Designing a minibinder against a Paenibacillus nucleotidyltransferase domain

The target is a nucleotidyltransferase domain-containing protein from Paenibacillus, possibly just one domain of it.

Target sequence: MQNIFEVAHTLVNHVRANFPEDIALIAYYGSYAQGTAAKRSDLDFFFIPATSDGYRASLQFVLEDISFDFWPISWERAERMAAFEEPQTTIIANCEILYVRSDEDCARFLKLRETTLQMSR

The site spans the target's N-terminal helix, a strand edge around Leu59 to Leu63, and the surface near Trp71. The 69-residue binder pairs its first strand with that edge, sets a helix alongside, and runs a proline-rich loop past target Trp71.

Starting binder: MVFRLPKDFPFPEEFIAEIVRLYLGAYPGYRISIEEISDDSEFPPPPAFPRPDDEEFRIFRVRVERIPQ

Backbone model:
């Protein structure tokens, strides 16, 4: 009955319609990104705000017992996570990218993944 | 079903209806009611990301009633 990825599409479309210049990247992580999701697994997103207005895209909802989180990670925090200076580096390394605002934003994020690889050596 | 949306979220009821409709799959035969509430106890703990300190949220409870055919 549920269509988790149609919900993800709706979130991306909402962000593109309402914050066209303010969100650099949207991704999901966790069991859905790793292909291990169960029927009632939560779907967790992060986005990288490009402007202070981008933080206003934050939201959360619960459909019965399934949680959907859509929360910001700043570029500065993503850099610290990629450098193992904060927890949850695997979010940067293993997320699935749904949207990037520009080729430059995409390249910037992929550099952070490369940093994660270099630091794990 | 509950939604926590930023205080100035554009068109919150349209967004909520769209998400619930997608979740249910088939919309005919349901009545959806949306109520703004103040209680956030139904939400799981937020992820361990810093939240902006200027975030205020509006909380909505959604009830779904099946209409007999």
């Amino acid at each position: 009955m549920q269509n988790i990825f149609e919900v993800a599409h709706t979130l991306v479309n909402h962000v593109r319609a309402n914050f066209p210049e303010d969100i650099a990247l949207i991704a999901y992580y966790g069991s859905y990104a790793q292909g291990t999701a169960a029927k009632r697994s939560d779907l967790d997103f992060f986005f990288i705000p490009a402007t202070s207005d981008g933080y206003r895209a934050s939201l959360q909802f619960v459909l019965e017992d399934i949680s959907f989180d859509f929360w910001p990670i700043s570029w500065e925090r993503a850099e610290r996570m990629a450098a193992f200076e904060e927890p949850q580096t695997t979010i940067i390394a293993n997320c699935e990218i749904l949207y990037v605002r520009s080729d430059e934003d995409c390249a910037r994020f992929l550099k952070l993944r490369e940093t994660t690889l270099q630091m794990s050596r | 079903m509950v939604f926590r949306l930023p205080k100035d979220f554009p068109f919150p009821e349209e967004f909520i209806a769209e998400i619930v409709r997608l979740y249910l799959g088939a919309y005919p035969g349901y009545r959806i009611s949306i109520e703004e509430i103040s209680d956030d106890s139904e939400f799981p703990p937020p992820p361990a990301f810093p939240r902006p300190d200027d975030e205020e949220f509006r909380i909505f409870r959604v009830r779904v009633e099946r209409i007999p055919q």

All structures and binding outcomes here are computed, and none has been measured. Each candidate adds mutations to the parent, the best binder so far.

We begin with Asp8→Gly, Pro44→Glu and Phe57→Leu. The original residues respectively form a salt bridge with target Arg56, touch target Ser67 and rest on target Trp71. Predicted binding gets worse, so the parent stays. All three interactions fade, and any of these losses could be responsible.

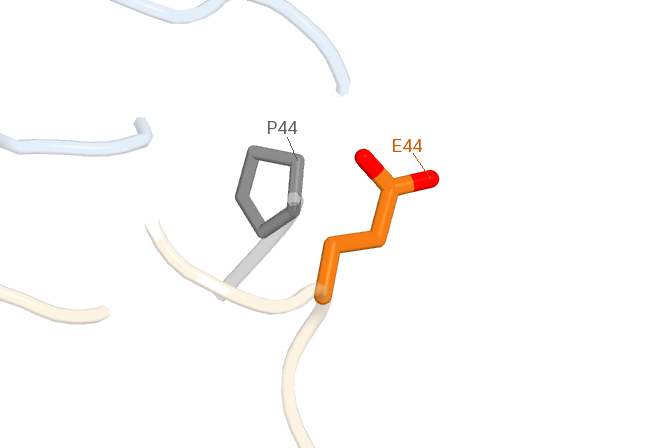
Pro44→Glu, with the old binder overlaid on the new pose and no target residue near enough to draw; close-ups show old side chains gray, new ones orange and target residues blue. Each close-up shows one of several predicted models, with close polar atoms joined by dashes; the text goes by what most predictions agree on, which may be fewer bonds.

Next come Phe9→Tyr, Phe49→Leu and Glu55→Asp. Phe9 touches target His14 and Leu59, Phe49 lies among target Tyr29, Trp71, Ile73, Arg77 and Ile91, and Glu55 only grazes the target. This variant is predicted to bind much like the parent, which stays. Tyr9 keeps target Leu59, and Leu49 keeps target Tyr29, Ile73 and Ile91, suggesting that a smaller hydrophobe can serve there.

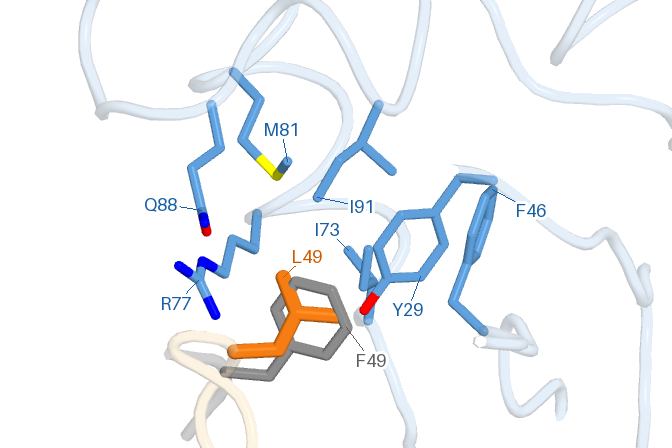
Phe49→Leu near target Tyr29, Ile73 and Ile91.

Leu22→Arg and Pro44→Arg replace residues resting on target Glu6 and Ser67, respectively. The computed call is that binding is up, and this becomes the parent. Arg22 forms a salt bridge with target Glu6, while Arg44 forms one with target Asp42 and a backbone hydrogen bond with target Gln60. Both put positive charge beside acidic residues, a plausible gain whose credit we cannot divide.

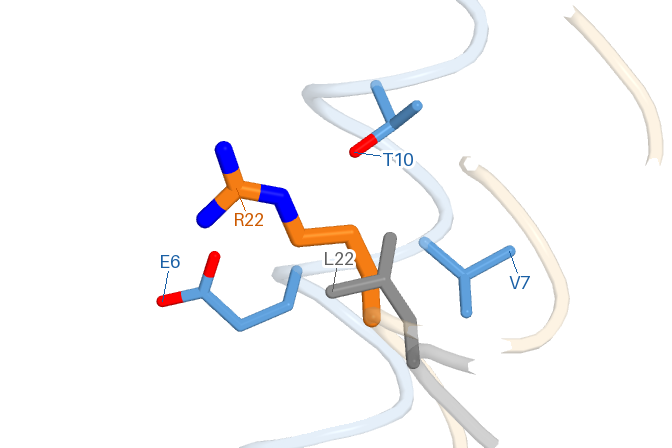
Leu22→Arg beside target Glu6, Val7 and Thr10.

Now take Phe11→Glu, Tyr23→Phe and Pro50→Ala. Phe11 brushes target His14 and Asn18, Tyr23 lies against target Val7, Leu63 and Glu64, hydrogen bonding to the last, and Pro50 has no steady partner. Modelled engagement improves, and all three are kept. Phe23 gives up that bond but adds target Ile66, Ala50 meets target Trp71, and Glu11 has no lasting contact. Better nonpolar packing may explain the gain.

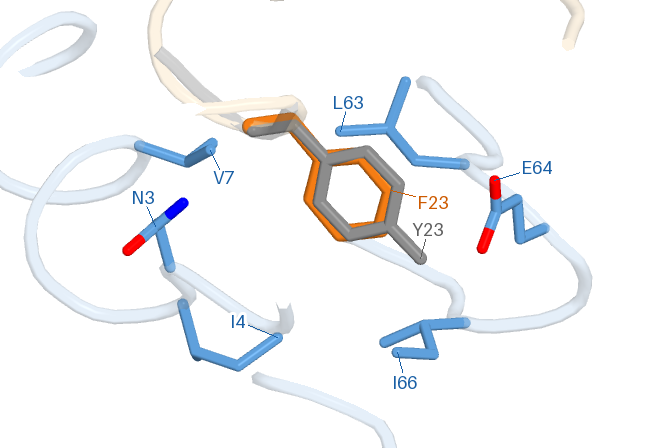
Tyr23→Phe among target Val7, Leu63, Glu64 and Ile66.

Arg4→Met comes with Gly25→Glu. Arg4 bonds to target Gln60 through both backbone and side chain, while Gly25 skims target Asn3. The predicted effect is severely detrimental, and the pair is dropped. Met4 keeps the strand pairing and reaches target Trp71, but loses the side-chain bond. That may matter, as may replacing a flexible loop glycine.

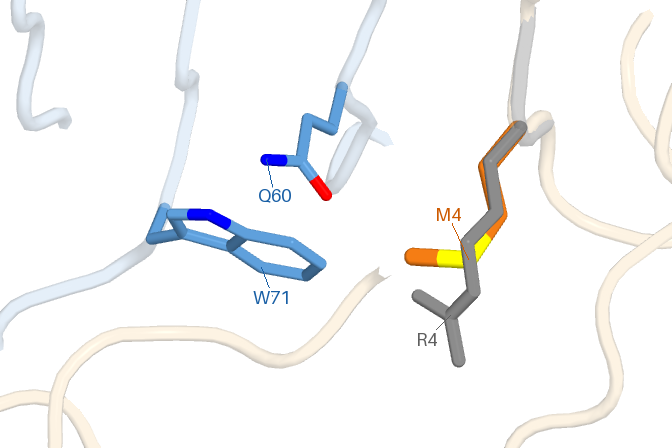
Arg4→Met near target Gln60 and Trp71.

With Pro10→Thr and Phe15→Leu, we change a proline that grazes target Asn18 and a ring packed against target Leu11, His14 and Leu59. The calculations disfavor this complex, so the parent stands. Leu15 retains only target His14, and binder Leu5 and Ile19 also lose contacts. Leucine probably underfills the space between the target's helix and strand.

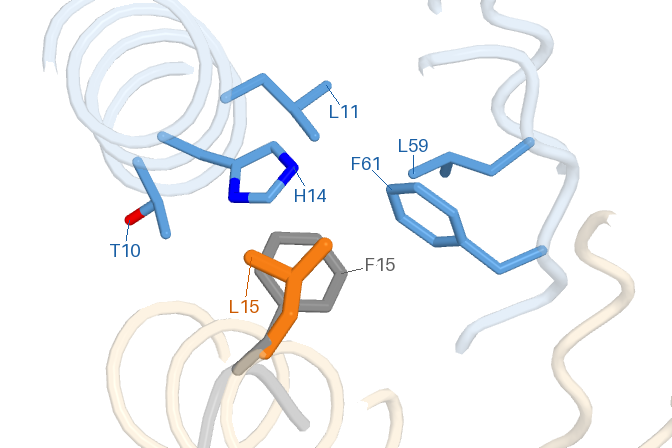
Phe15→Leu facing target Leu11, His14 and Leu59.

Phe15→Asn, Phe23→Val and Arg44→Gln alter both rings on the binder's helix and an arginine now bridging target Asp42, Asp44 and Asp69. Predicted binding gets far worse, and none is kept. The pose shifts: Asn15 hydrogen bonds to target Asn18 but leaves both leucines, Val23 holds only target Val7, and Gln44 has no steady partner. Losing hydrophobic bulk and charge together is the likely cause.

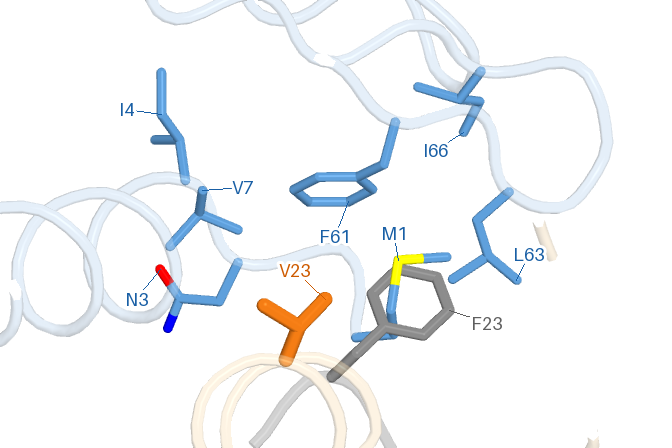
Phe23→Val near target Val7, Leu63 and Ile66.

In the long loop, Pro46→Val, Ala50→Ser and Arg51→Gly change two residues lying on target Trp71 and one that brushes target Tyr55 and Pro72. The variant's expected binding is about the same, so the parent remains. Val46 still meets the tryptophan, while Ser50 and Gly51 hydrogen bond to the backbone of target Pro72. Binder Asp8 loses its salt bridge, perhaps offsetting those additions.

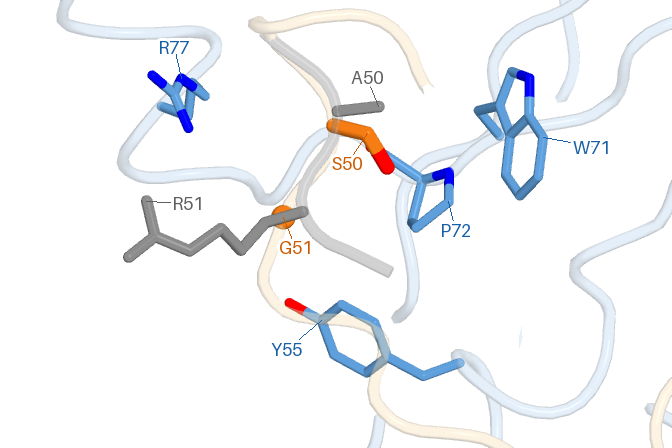
Arg51→Gly and Ala50→Ser near target Tyr55, Trp71 and Pro72.

Phe23→Gln is paired with Tyr27→Trp. Phe23 covers target Val7, Leu63, Glu64 and Ile66, whereas Tyr27 has no steady contact. Here predicted binding is down, and both are discarded. Gln23 touches only target Leu63 and Trp27 finds no partner, so a polar amide probably suits this largely greasy patch poorly.

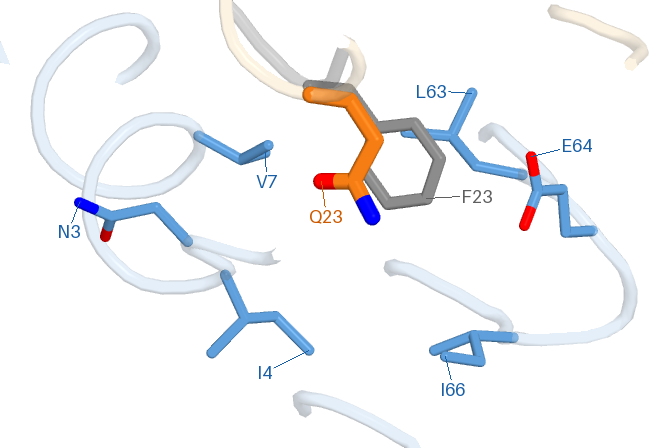
Phe23→Gln beside target Val7, Leu63 and Ile66.

Phe23→Tyr revisits that ring, alongside Arg63→Thr at a binder position with no stable target contact. Modelled engagement is comparable, and the parent is retained. Tyr23 recovers its hydrogen bond to target Glu64 but loses target Ile66. Either ring appears acceptable, which cautions against crediting the earlier gain to Tyr23→Phe alone.

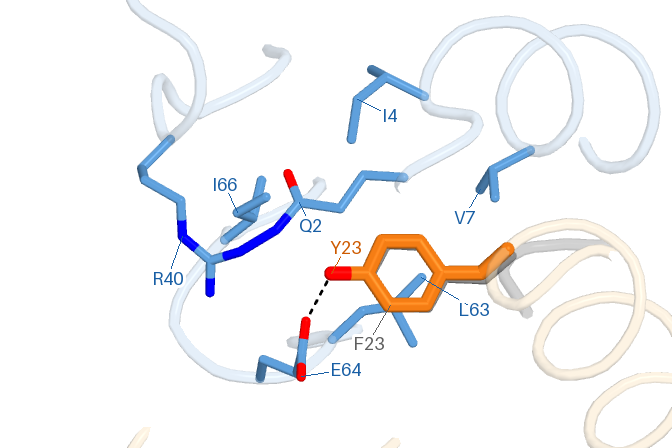
Phe23→Tyr near target Val7, Leu63 and Glu64.

Consider Phe3→Leu with Phe49→Met. Phe3 rests on target Phe61 and Leu63, and Phe49 now touches target Tyr29, Ile73, Met81, Gln88 and Ile91. The computed effect is strongly unfavorable, so neither carries forward. Leu3 loses target Leu63, and Met49 keeps only Ile91 of its former partners while reaching target Trp71 and Arg77. Since leucine was tolerated at 49, I suspect position 3, though methionine may simply fit badly.

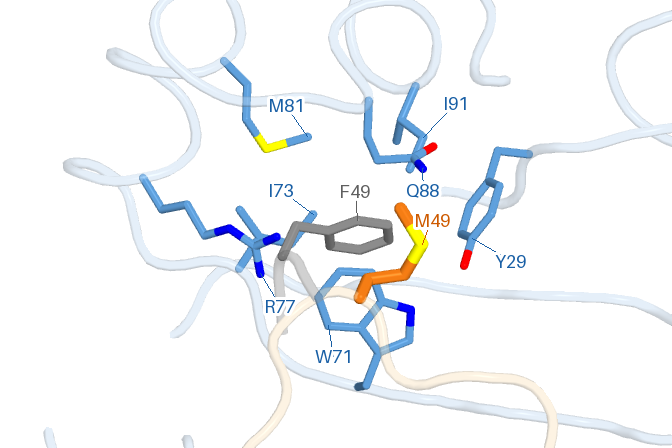
Phe49→Met among target Trp71, Arg77 and Ile91.

Pro6→Gln and Pro52→Leu replace prolines touching target Ser58 and Trp71, respectively. The calculations find this neutral for complex formation, leaving the parent in place. Gln6 has the backbone NH that proline lacks and pairs with target Ser58, while Leu52 adds target Pro72. Binder Asp8 again loses its salt bridge, so gains and losses may cancel.

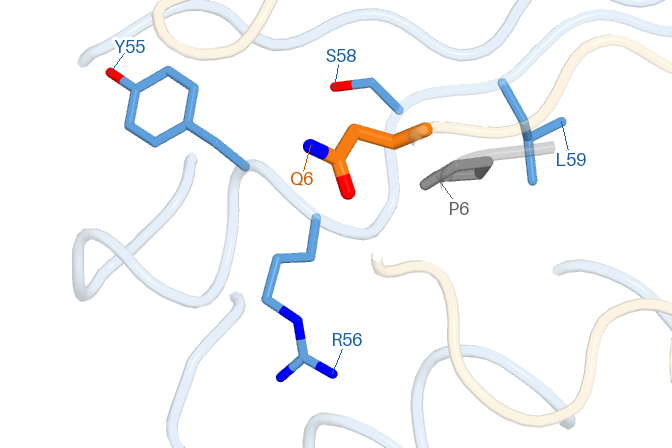
Pro6→Gln beside target Arg56 and Ser58.

Arg4→Tyr, Tyr27→Leu and Glu55→Met change the partner of target Gln60 and two residues without steady contacts. Predicted binding worsens, and the parent holds. Met55 reaches target Arg56, but Tyr4 loses the side-chain hydrogen bond to target Gln60. Methionine at 4 lost it too, which suggests that this bond is useful.

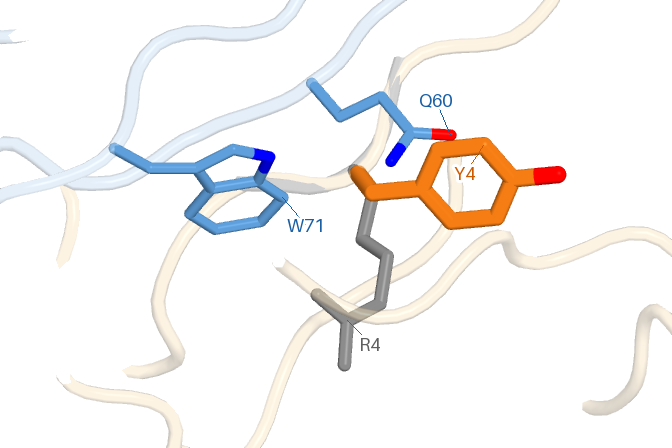
Arg4→Tyr near target Gln60 and Trp71.

Phe23→Leu and Phe49→Tyr alter the rings lying on target Leu63 and Ile91, respectively. This variant is predicted to be a far weaker binder and is set aside. No reliable pose emerges, so contacts cannot tell us whether the lost ring or the added hydroxyl is responsible.

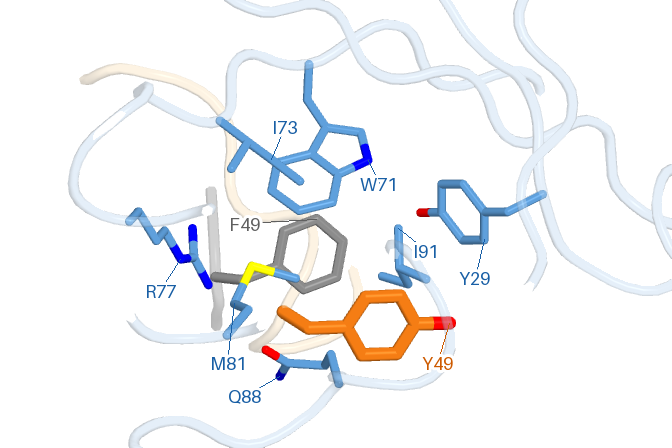
Phe49→Tyr with target Tyr29, Ile73 and Ile91.

Then come Phe9→Met and Pro46→Ile. Phe9 touches target His14 and Leu59, and Pro46 lies on target Trp71. Computed binding is up, making this the parent. Met9 keeps only target His14, Ile46 stays on the tryptophan, and binder Glu55 now packs against target Tyr55 and Arg56. The loops may settle better, but the contacts offer no clear explanation.

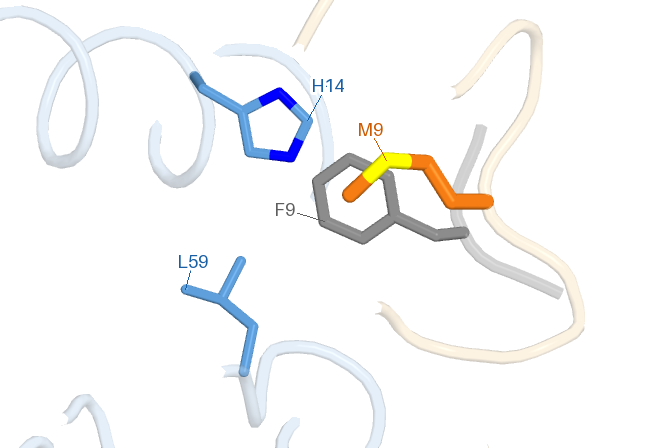
Phe9→Met near target His14 and Leu59.

Ile46→Phe and Glu55→Asn change those contacts with target Trp71, Tyr55 and Arg56. Modelled engagement is reduced, and the parent stays. Phe46 still touches the tryptophan, but binder Phe57 no longer does, and Asn55 merely grazes target Arg56. The larger ring may crowd its neighbor, or the lost packing at 55 may matter.

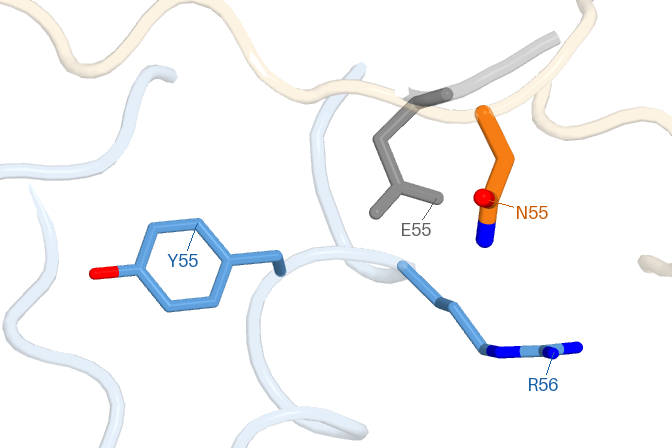
Glu55→Asn beside target Tyr55 and Arg56.

The best design therefore carries Phe9→Met, Phe11→Glu, Leu22→Arg, Tyr23→Phe, Pro44→Arg, Pro46→Ile and Pro50→Ala. Its interface is confidently modelled, and its predicted binding is far better than at the start.

Final binder: MVFRLPKDMPEPEEFIAEIVRRFLGAYPGYRISIEEISDDSEFRPIPAFARPDDEEFRIFRVRVERIPQ

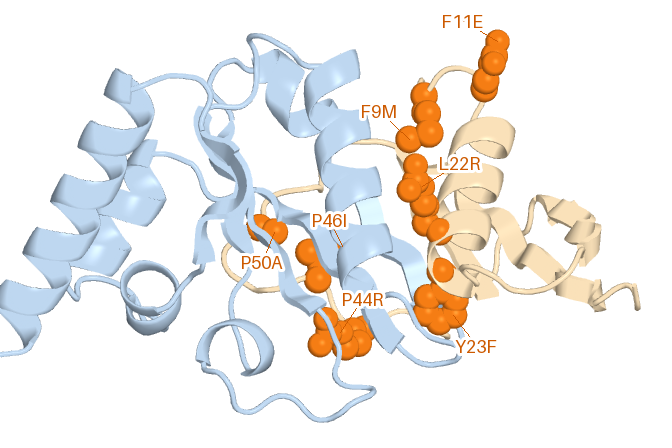
The final complex, with the target pale blue, the binder pale orange and side chains that differ from the start as orange spheres.

Because mutations came in groups, the lessons for single positions are inferences. The predictions favor backbone pairing of binder residues 2 and 4 with target Val62 and Gln60, with arginine at 4 adding a side-chain bond. They favor phenylalanine at binder positions 3 and 15, and phenylalanine or tyrosine at 23, covering the hydrophobic surface of target Val7, Leu11, Leu59, Phe61 and Leu63. Arginines at binder 22 and 44 complement target Glu6 and the cluster of Asp42, Asp44 and Asp69.

In the long loop, the models favor modest nonpolar side chains at binder 46 and 50 against target Trp71, and phenylalanine, or perhaps leucine, at 49 against target Ile73 and Ile91. They argue against shrinking the rings at 3, 15 and 23, replacing the arginines at 4 and 44, or trading hydrophobic packing for an extra hydrogen bond.